Substitutions in a minibinder against a MerR family regulator

The target was a MerR family copper efflux transcriptional regulator from Betaproteobacteria.

Target sequence: MQGMNIGQAAEASGVTAKMIRHYELVGLLPAARRTEAGYRQYGDNEVHTLRFIRQARDLGFSIAEITELVSLWQNRRRSSRVVKALAESHIQALEAKAQELLAMKATLEHLVHCCHGDERPDCPIIDTLAADVAAPEPEPASDAPLGRRRKTQFQ

Starting binder sequence: SPSLKSIILAILRRILKERFGPRWEEIYRQFEEVISDDDDDDDDEELEEMFEAALYYIQKMAEEEQ

The two are predicted to dock like this:
């Protein structure tokens, strides 16, 4: 009862057994202790380390950064300056990614705005996605023969 | 068609052969054993993390041999 097997450690940490073995292989987690029968055993320290790794992974840190963070977390004499600098660098990377996502969103919003959403088969959303060329901004859909769209269906 | 797992293993095999000479096969087998285990549960994100971690480990091993 003093140790967990790998399945129990996976359940307790939220890290798959396969990832636990991989982290041991690469050295993020120390090699597990073994029973007399040779089975791996995990304690609270290993589970806490795995949870720490999982949380850093969820924040988007790279394996190199996670390795450094685990080392700093385990070193009671760690410098808060080093941890802060690492986190600040990561925040800048996250900001760049957020800007990319916002640009993608804005592009799609523009295409949706240019699409009339009626029964006609011409649609700038489909045309842009179907093109093999970098999607040119559609020339303003307001210039389309649709002119002022009539959602009222005056037939 | 080649799976992402098989592509990753092929790349790791090539890198290890280039970097470690006669030791490459033992190292490759350790990665292959973990990465190939339980094929049905892997998603692409997990495989990508395994690959990143493997590359980091390979780089660290190569630096220690220098």
């Amino acid at each position: 009862m003093q140790g967990m097997n790998i399945g129990q450690a996976a359940e307790a940490s939220g890290v798959t057994a396969k990832m636990i073995r991989h982290y041991e292989l690469v050295g993020l987690l120390p090699a597990a202790r073994r029973t007399e029968a040779g089975y791996r055993q995990y304690g609270d320290n290993e589970v806490h380390t795995l949870r720490f790794i999982r949380q850093a992974r969820d924040l988007g840190f790279s394996i190199a950064e996670i390795t450094e963070l685990v080392s700093l977390w385990q070193n009671r004499r760690r410098s808060s300056r080093v941890v802060k600098a690492l986190a600040e660098s990561h925040i800048q990377a996250l900001e760049a990614k957020a800007q990319e996502l916002l640009a993608m969103k804005a592009t799609l919003e523009h295409l949706v705005h240019c699409c009339h959403g009626d029964e006609r088969p011409d649609c700038p959303i489909i045309d842009t996605l179907a093109a093999d060329v970098a999607a040119p901004e559609p020339e303003p859909a307001s210039d389309a023969p649709l002119g002022r769209r009539r959602k009222t269906q005056f037939q | 068609s080649p799976s992402l797992k098989s592509i990753i293993l092929a790349i790791l095999r090539r890198i290890l052969k280039e970097r470690f000479g006669p030791r490459w096969e033992e190292i490759y087998r350790q990665f292959e054993e973990v990465i190939s285990d339980d094929d049905d549960d892997d998603d692409d994100e997990e495989l990508e993390e395994m690959f990143e971690a493997a590359l980091y480990y390979i780089q660290k091993m190569a630096e220690e041999e220098q």

All structures and outcomes here were computed predictions, and real binding may differ.

The first trial combined M50E and Y57F in the binder's third helix and was predicted to be strongly deleterious. Met50 had rested against target Lys18, Met19 and His22, and Tyr57 against target Val26. The variant could not be placed reliably. Burying a charge at position 50 was a plausible cause, although the two substitutions were not separated.

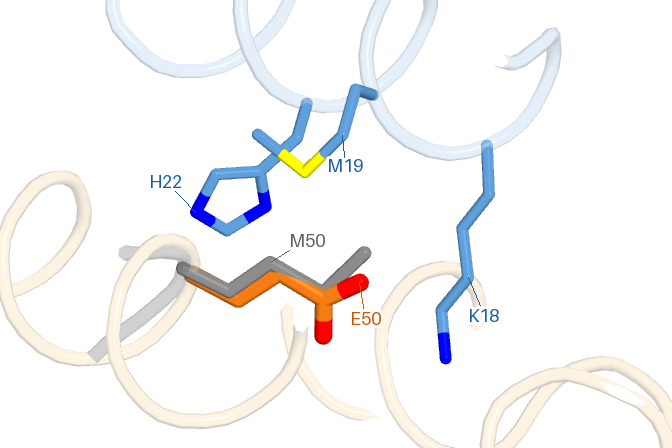
M50E is shown with target Lys18, Met19 and His22, the old side chain in gray, the new in orange and target residues in blue. Each close-up shows one of several predicted models, with close polar atoms joined by dashes; only those that persist from model to model count as bonds in the text.

Pairing D42N, in a loop, with M50L was also predicted to be strongly deleterious. Binder Asp42 had formed a salt bridge with target Lys18, which asparagine cannot replace, and branched leucine may have fitted less well than flexible methionine. No dependable binding position emerged to distinguish these explanations.

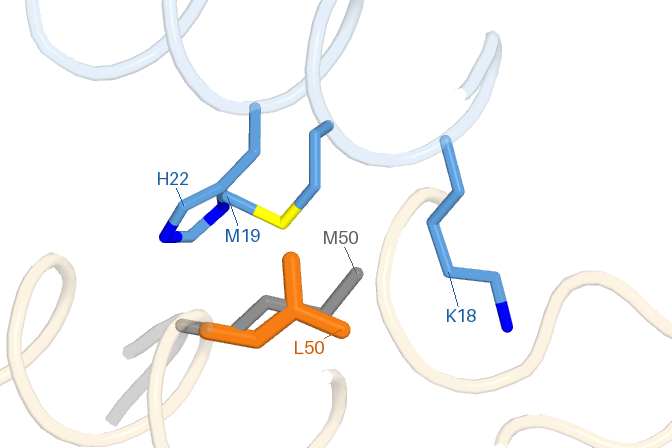
M50L is shown beside target Lys18, Met19 and His22.

For E46A with E52S, both in the third helix, the prediction was strongly deleterious. Glu46 had hydrogen-bonded to target Thr16, and Glu52 to the backbone of target Ile63. The shorter side chains probably could not reach these partners, but the variant's placement was too uncertain to tell.

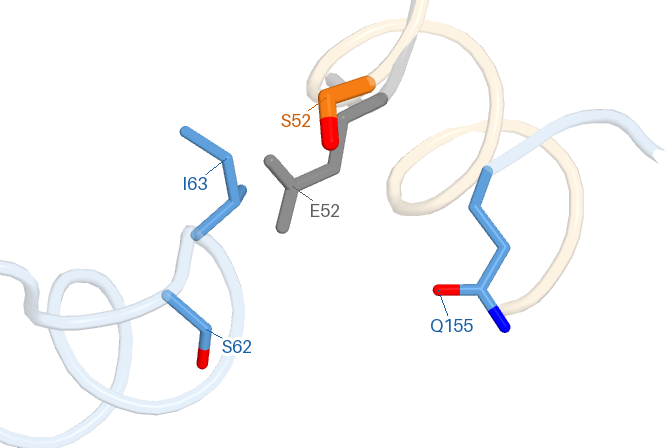
E52S appears with target Ser62, Ile63 and Gln155.

The next trial, V34R, D42Q and E49R, was predicted to be highly deleterious and gave no trustworthy complex. Val34, in the second helix, had lain against target Arg21, His22 and Leu25, while Asp42 and Glu49 had paired with target Lys18 and Arg57. Removing two acids and adding two arginines probably suited this positively charged surface poorly.

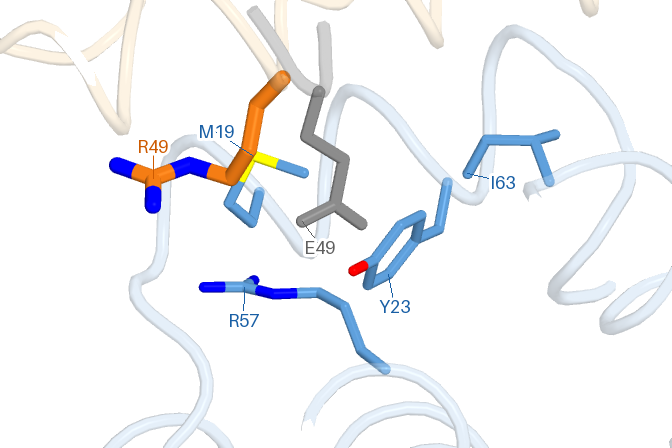
E49R is laid onto the earlier design's pose, with target Met19, Tyr23, Arg57 and Ile63.

Together, I35E in the second helix and D38Q in the following loop were predicted to be strongly deleterious. Ile35 had made a backbone hydrogen bond to target Lys18, and Asp38 had no consistent partner. The variant's position was unresolved, and the old contacts did not explain why, since a backbone bond needs no particular side chain.

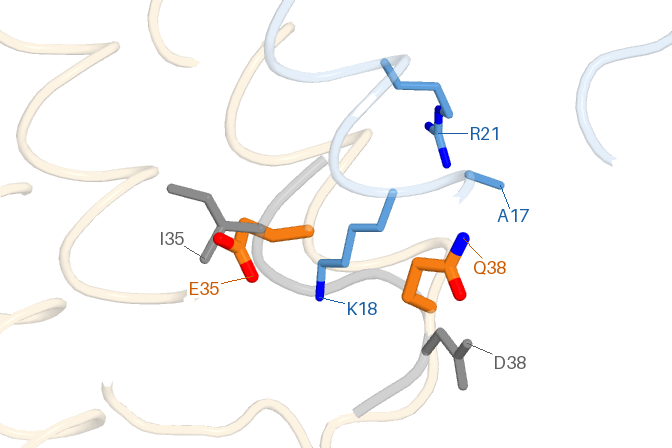
I35E and D38Q are laid onto the earlier design's pose, near target Ala17, Lys18 and Arg21.

The combination of V34I and K60R was predicted to be beneficial. Ile34 kept valine's contacts with target Arg21, His22 and Leu25, perhaps filling the space better with its extra carbon. In the third helix, Arg60 grazed target Thr67, whereas lysine had made no lasting contact. Either could have helped, and this variant replaced the starting design as the parent sequence.

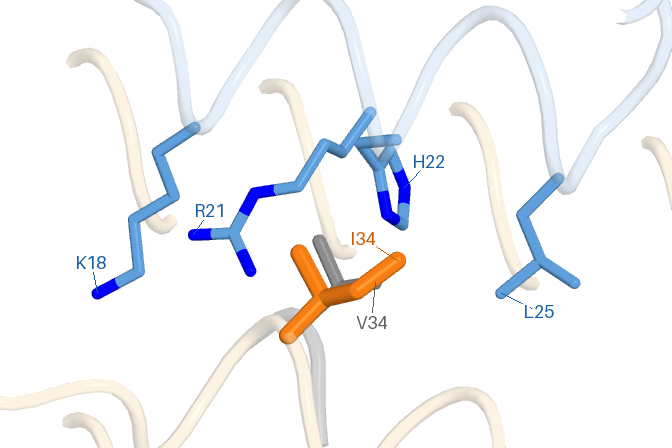
V34I is shown among target Lys18, Arg21, His22 and Leu25.

Adding D40E and E49T was predicted to be beneficial too. Loop position 40 had no regular partner before or after. Thr49 gave up glutamate's salt bridge to target Arg57 and hydrogen bond to target Tyr23, but stayed against target Met19 and Arg57 and hydrogen-bonded to the latter. The salt bridge thus appeared dispensable, and both substitutions entered the parent sequence.

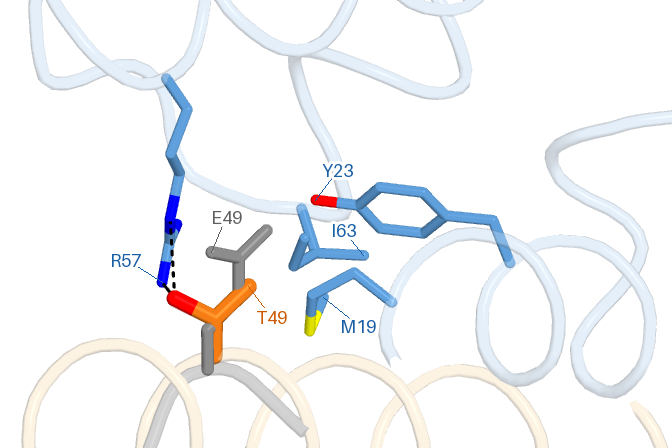
E49T appears with target Met19, Tyr23, Arg57 and Ile63.

Three substitutions in the third helix, E46D, A54S and Y57H, were together predicted to be beneficial. Asp46 lost the hydrogen bond to target Thr16 but stayed on target Met19. Ser54 hydrogen-bonded to target His22, which alanine had only brushed. His57 kept tyrosine's contact with target Val26 and added hydrogen bonds to the target backbone at Leu25 and Val26. The new bonds may have outweighed the losses, which included binder Phe31's contacts with target His22 and Val26. All three joined the parent sequence.

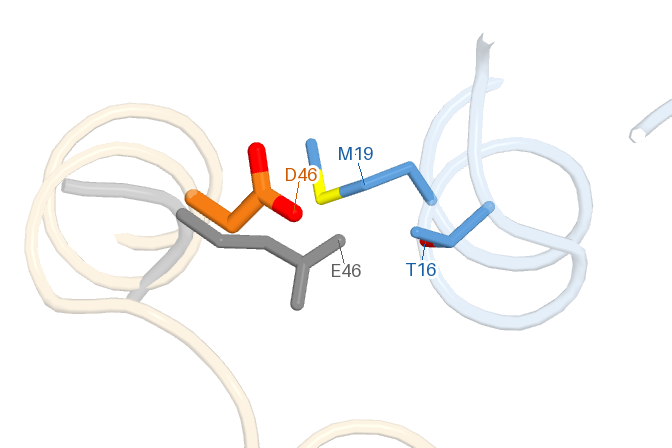
E46D is shown beside target Thr16 and Met19.

The trial of S6E, I15V and Q30P was predicted to be neutral, leaving the parent sequence unchanged. Positions 6 and 15, in the first helix, did not engage the target. Proline often disturbs helices, yet Pro30 in the second helix met target Leu25 as glutamine had.

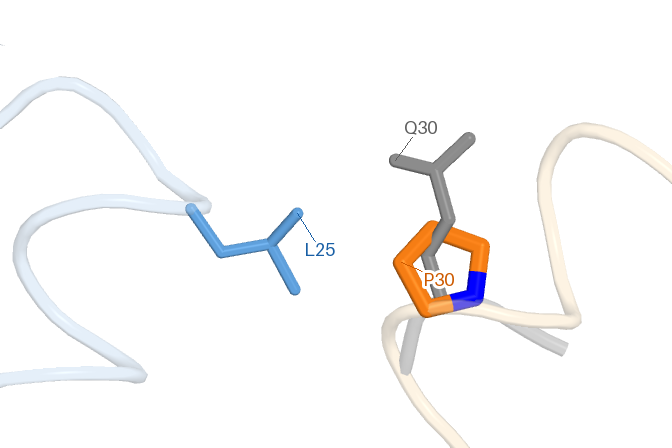
Q30P is shown with target Leu25.

A strongly deleterious effect was predicted for E33H, E40A and D46F. Position 33 still skimmed target Arg21, and Phe46 still lay on target Met19, but Ala40 lost the faint contacts that Glu40 by then made with target Thr16, Ala17 and Lys18. Binder Thr49 also lost a contact it had acquired with target Tyr23. Removing three acids near a basic surface may have been costly.

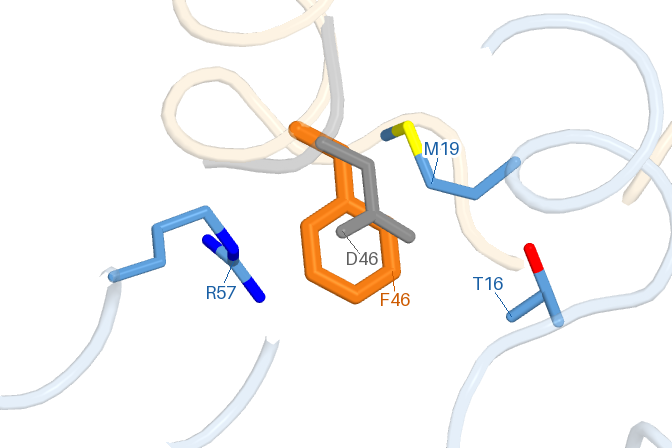
D46F appears with target Thr16, Met19 and Arg57.

E45D with Y56R, in the third helix, was predicted to be neutral and was not kept. Asp45 gained a marginal contact with target Arg57. Arg56 held tyrosine's contacts with target Ile63 and Ala64 but not Thr67, and binder Glu52 lost its bond to the target backbone. Neither lost contact seemed essential.

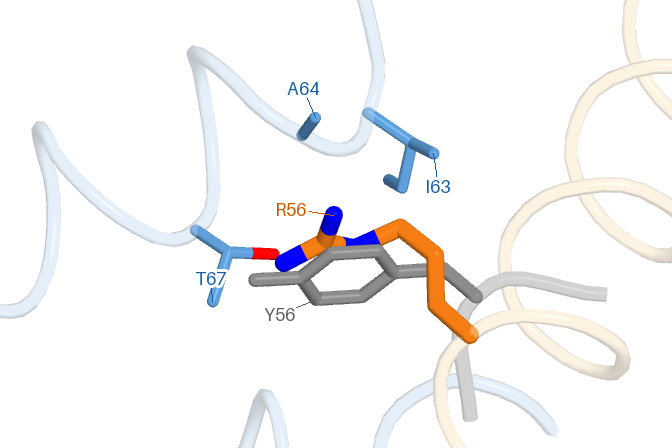
Y56R is shown against target Ile63, Ala64 and Thr67.

The prediction for E33A, S36A and H57R was likewise neutral. Both alanines, in the second helix, retained glancing contacts, with target Arg21 and Lys18 respectively. Binder Arg57 stayed on target Val26 without histidine's hydrogen bonds, suggesting that those bonds were not required. The parent sequence stood.

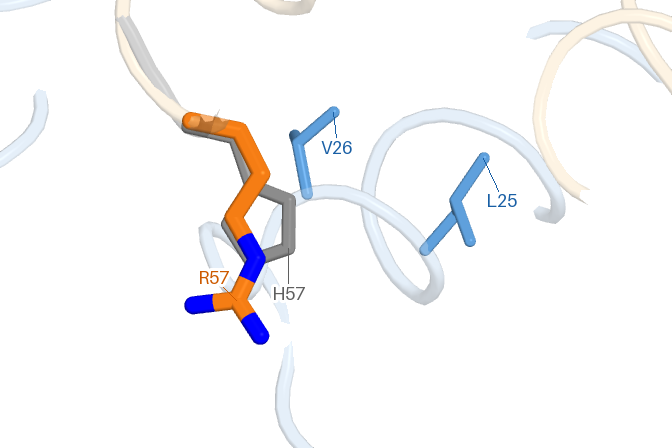
H57R is shown beside target Leu25 and Val26.

Q30P and E45D, now tried as a pair, were predicted to be neutral and were not carried forward. Pro30 again preserved the contact with target Leu25, while position 45 had no persistent partner with either acid.

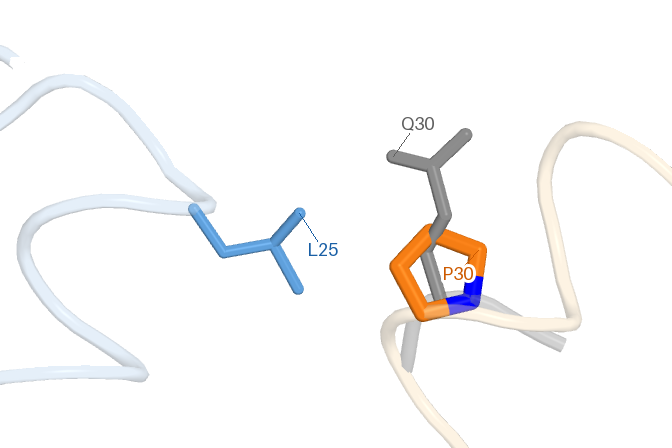
Q30P appears next to target Leu25.

Combining I35Q with H57V was predicted to be strongly deleterious, and the binder could not be positioned reliably. Valine could not supply histidine's hydrogen bonds to target Leu25 and Val26, but arginine had managed without them. Both polar replacements of binder Ile35 had accompanied large setbacks, hinting that its hydrophobic side chain supported the fold, though neither was tested alone.

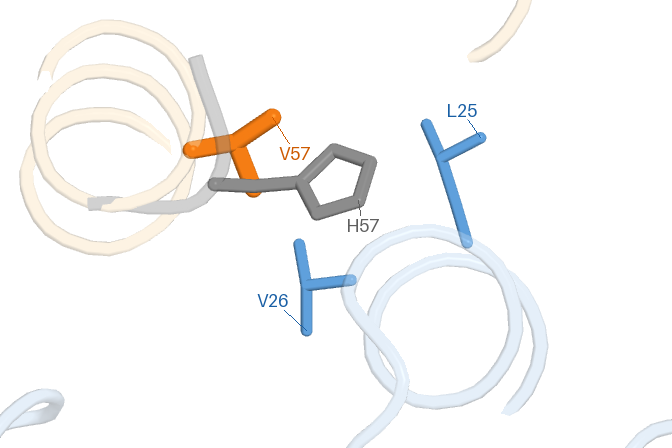
H57V is shown with target Leu25 and Val26.

D37Q, T49L and Y56M were predicted to be neutral overall and were set aside. In the loop, Gln37 kept a backbone hydrogen bond to target Lys18 and replaced the salt bridge to target Arg21 with a hydrogen bond, while binder Glu33 took up that bridge, possibly compensating. Leu49 traded target Met19 for Ile63 and lost its hydrogen bond to target Arg57. Met56 still covered target Ile63 and Ala64, but binder Glu52 lost its hold on Ile63.

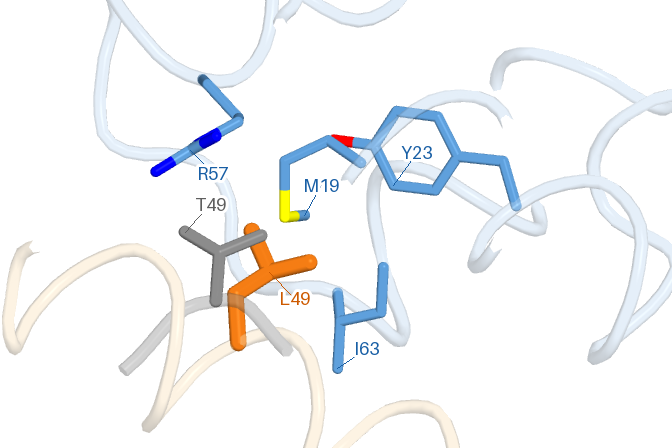
T49L is shown among target Met19, Tyr23, Arg57 and Ile63.

A neutral result was also predicted for I8V and F51L, in the first and third helices, and neither was retained. These positions made no sustained target contact before or after, and smaller hydrophobic side chains seemed tolerated, although binder Thr49 lost its hydrogen bond to target Arg57.

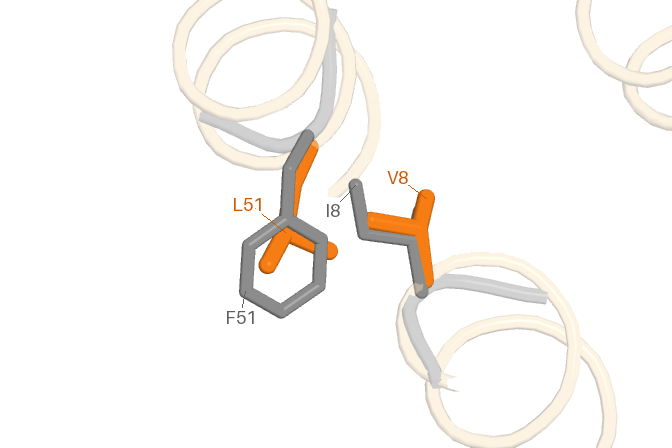
F51L and I8V are shown with no target residue close enough to draw.

The trial of D46K, S54A and H57L was predicted to be strongly deleterious. Lys46 touched target Thr16 as well as Met19, but brought positive charge toward a basic surface. Ala54 lost the hydrogen bond to target His22, Leu57 kept only nonpolar contact with target Val26, and binder Thr49 left target Tyr23. The charge reversal and lost bonds could both have contributed.

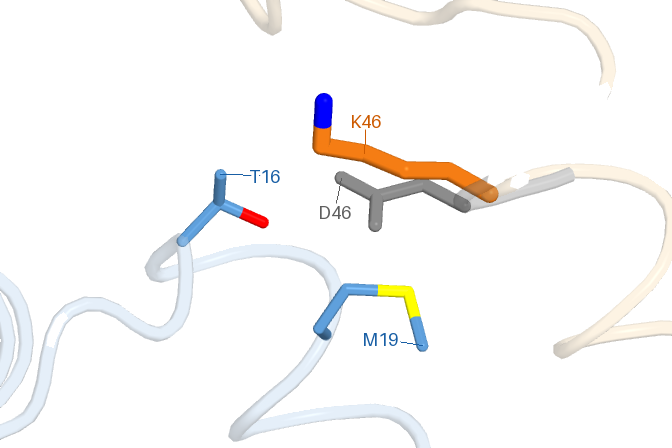
D46K appears beside target Thr16 and Met19.

For D46M, M50Q and E52Q, the predicted effect was strongly deleterious. Met46 reached target Lys18 in addition to Met19, whereas Gln50 lost Lys18 while keeping target Met19 and His22. Gln52 lost the hydrogen bond to target Ile63, and binder Thr49 again left target Tyr23. Losing two acids and making position 50 polar were both plausible causes.

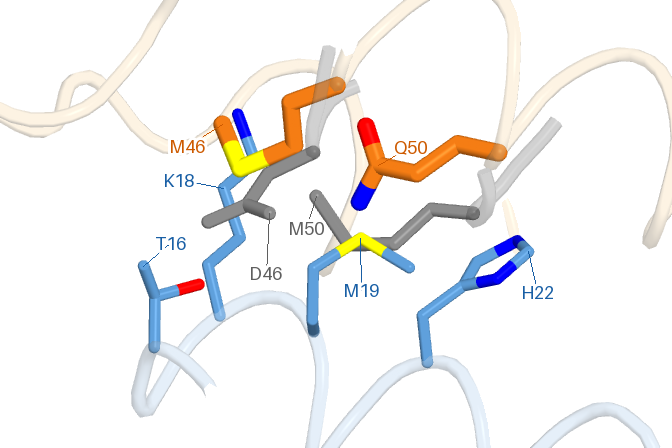
M50Q and D46M are shown with target Thr16, Lys18, Met19 and His22.

The best design overall carried V34I, D40E, E46D, E49T, A54S, Y57H and K60R. Together these were predicted to be strongly beneficial relative to the start, with a confidently modelled interface.

Final binder sequence: SPSLKSIILAILRRILKERFGPRWEEIYRQFEEIISDDDEDDDDEDLETMFEASLYHIQRMAEEEQ

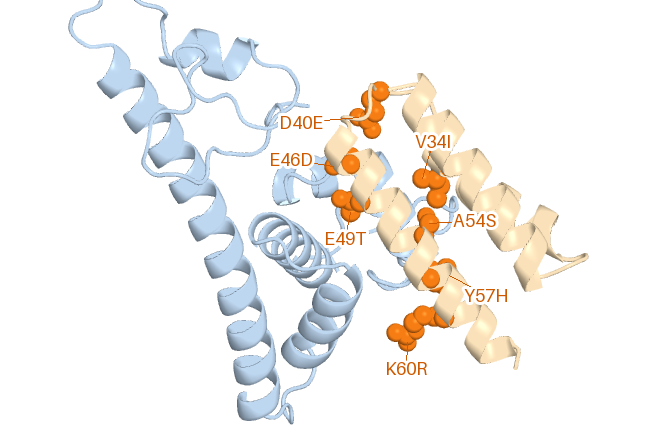
The final complex is shown with the target pale blue, the binder pale orange and side chains that differ from the start as orange spheres.

The predictions favored a binder with hydrophobic contacts bordered by acids, though every trial changed several positions, so individual roles remained inferences. Met50 lay against target Lys18, Met19 and His22, Ile34 and Phe31 against target Leu25, and Ala53 and Tyr56 against target Ile63. Binder Asp37 and Asp42 paired with target Arg21 and Lys18. The favored third helix also had a short acid at 46, threonine at 49, serine at 54 for target His22, and histidine at 57 for the target backbone.

There appeared to be room for leucine at binder position 49, arginine or methionine at 56, and arginine at 57. The predictions argued against replacing Met50, making Ile35 polar, or removing the acids at 42 and 46, and against combinations that added positive charge near the target's Lys18 and Arg21.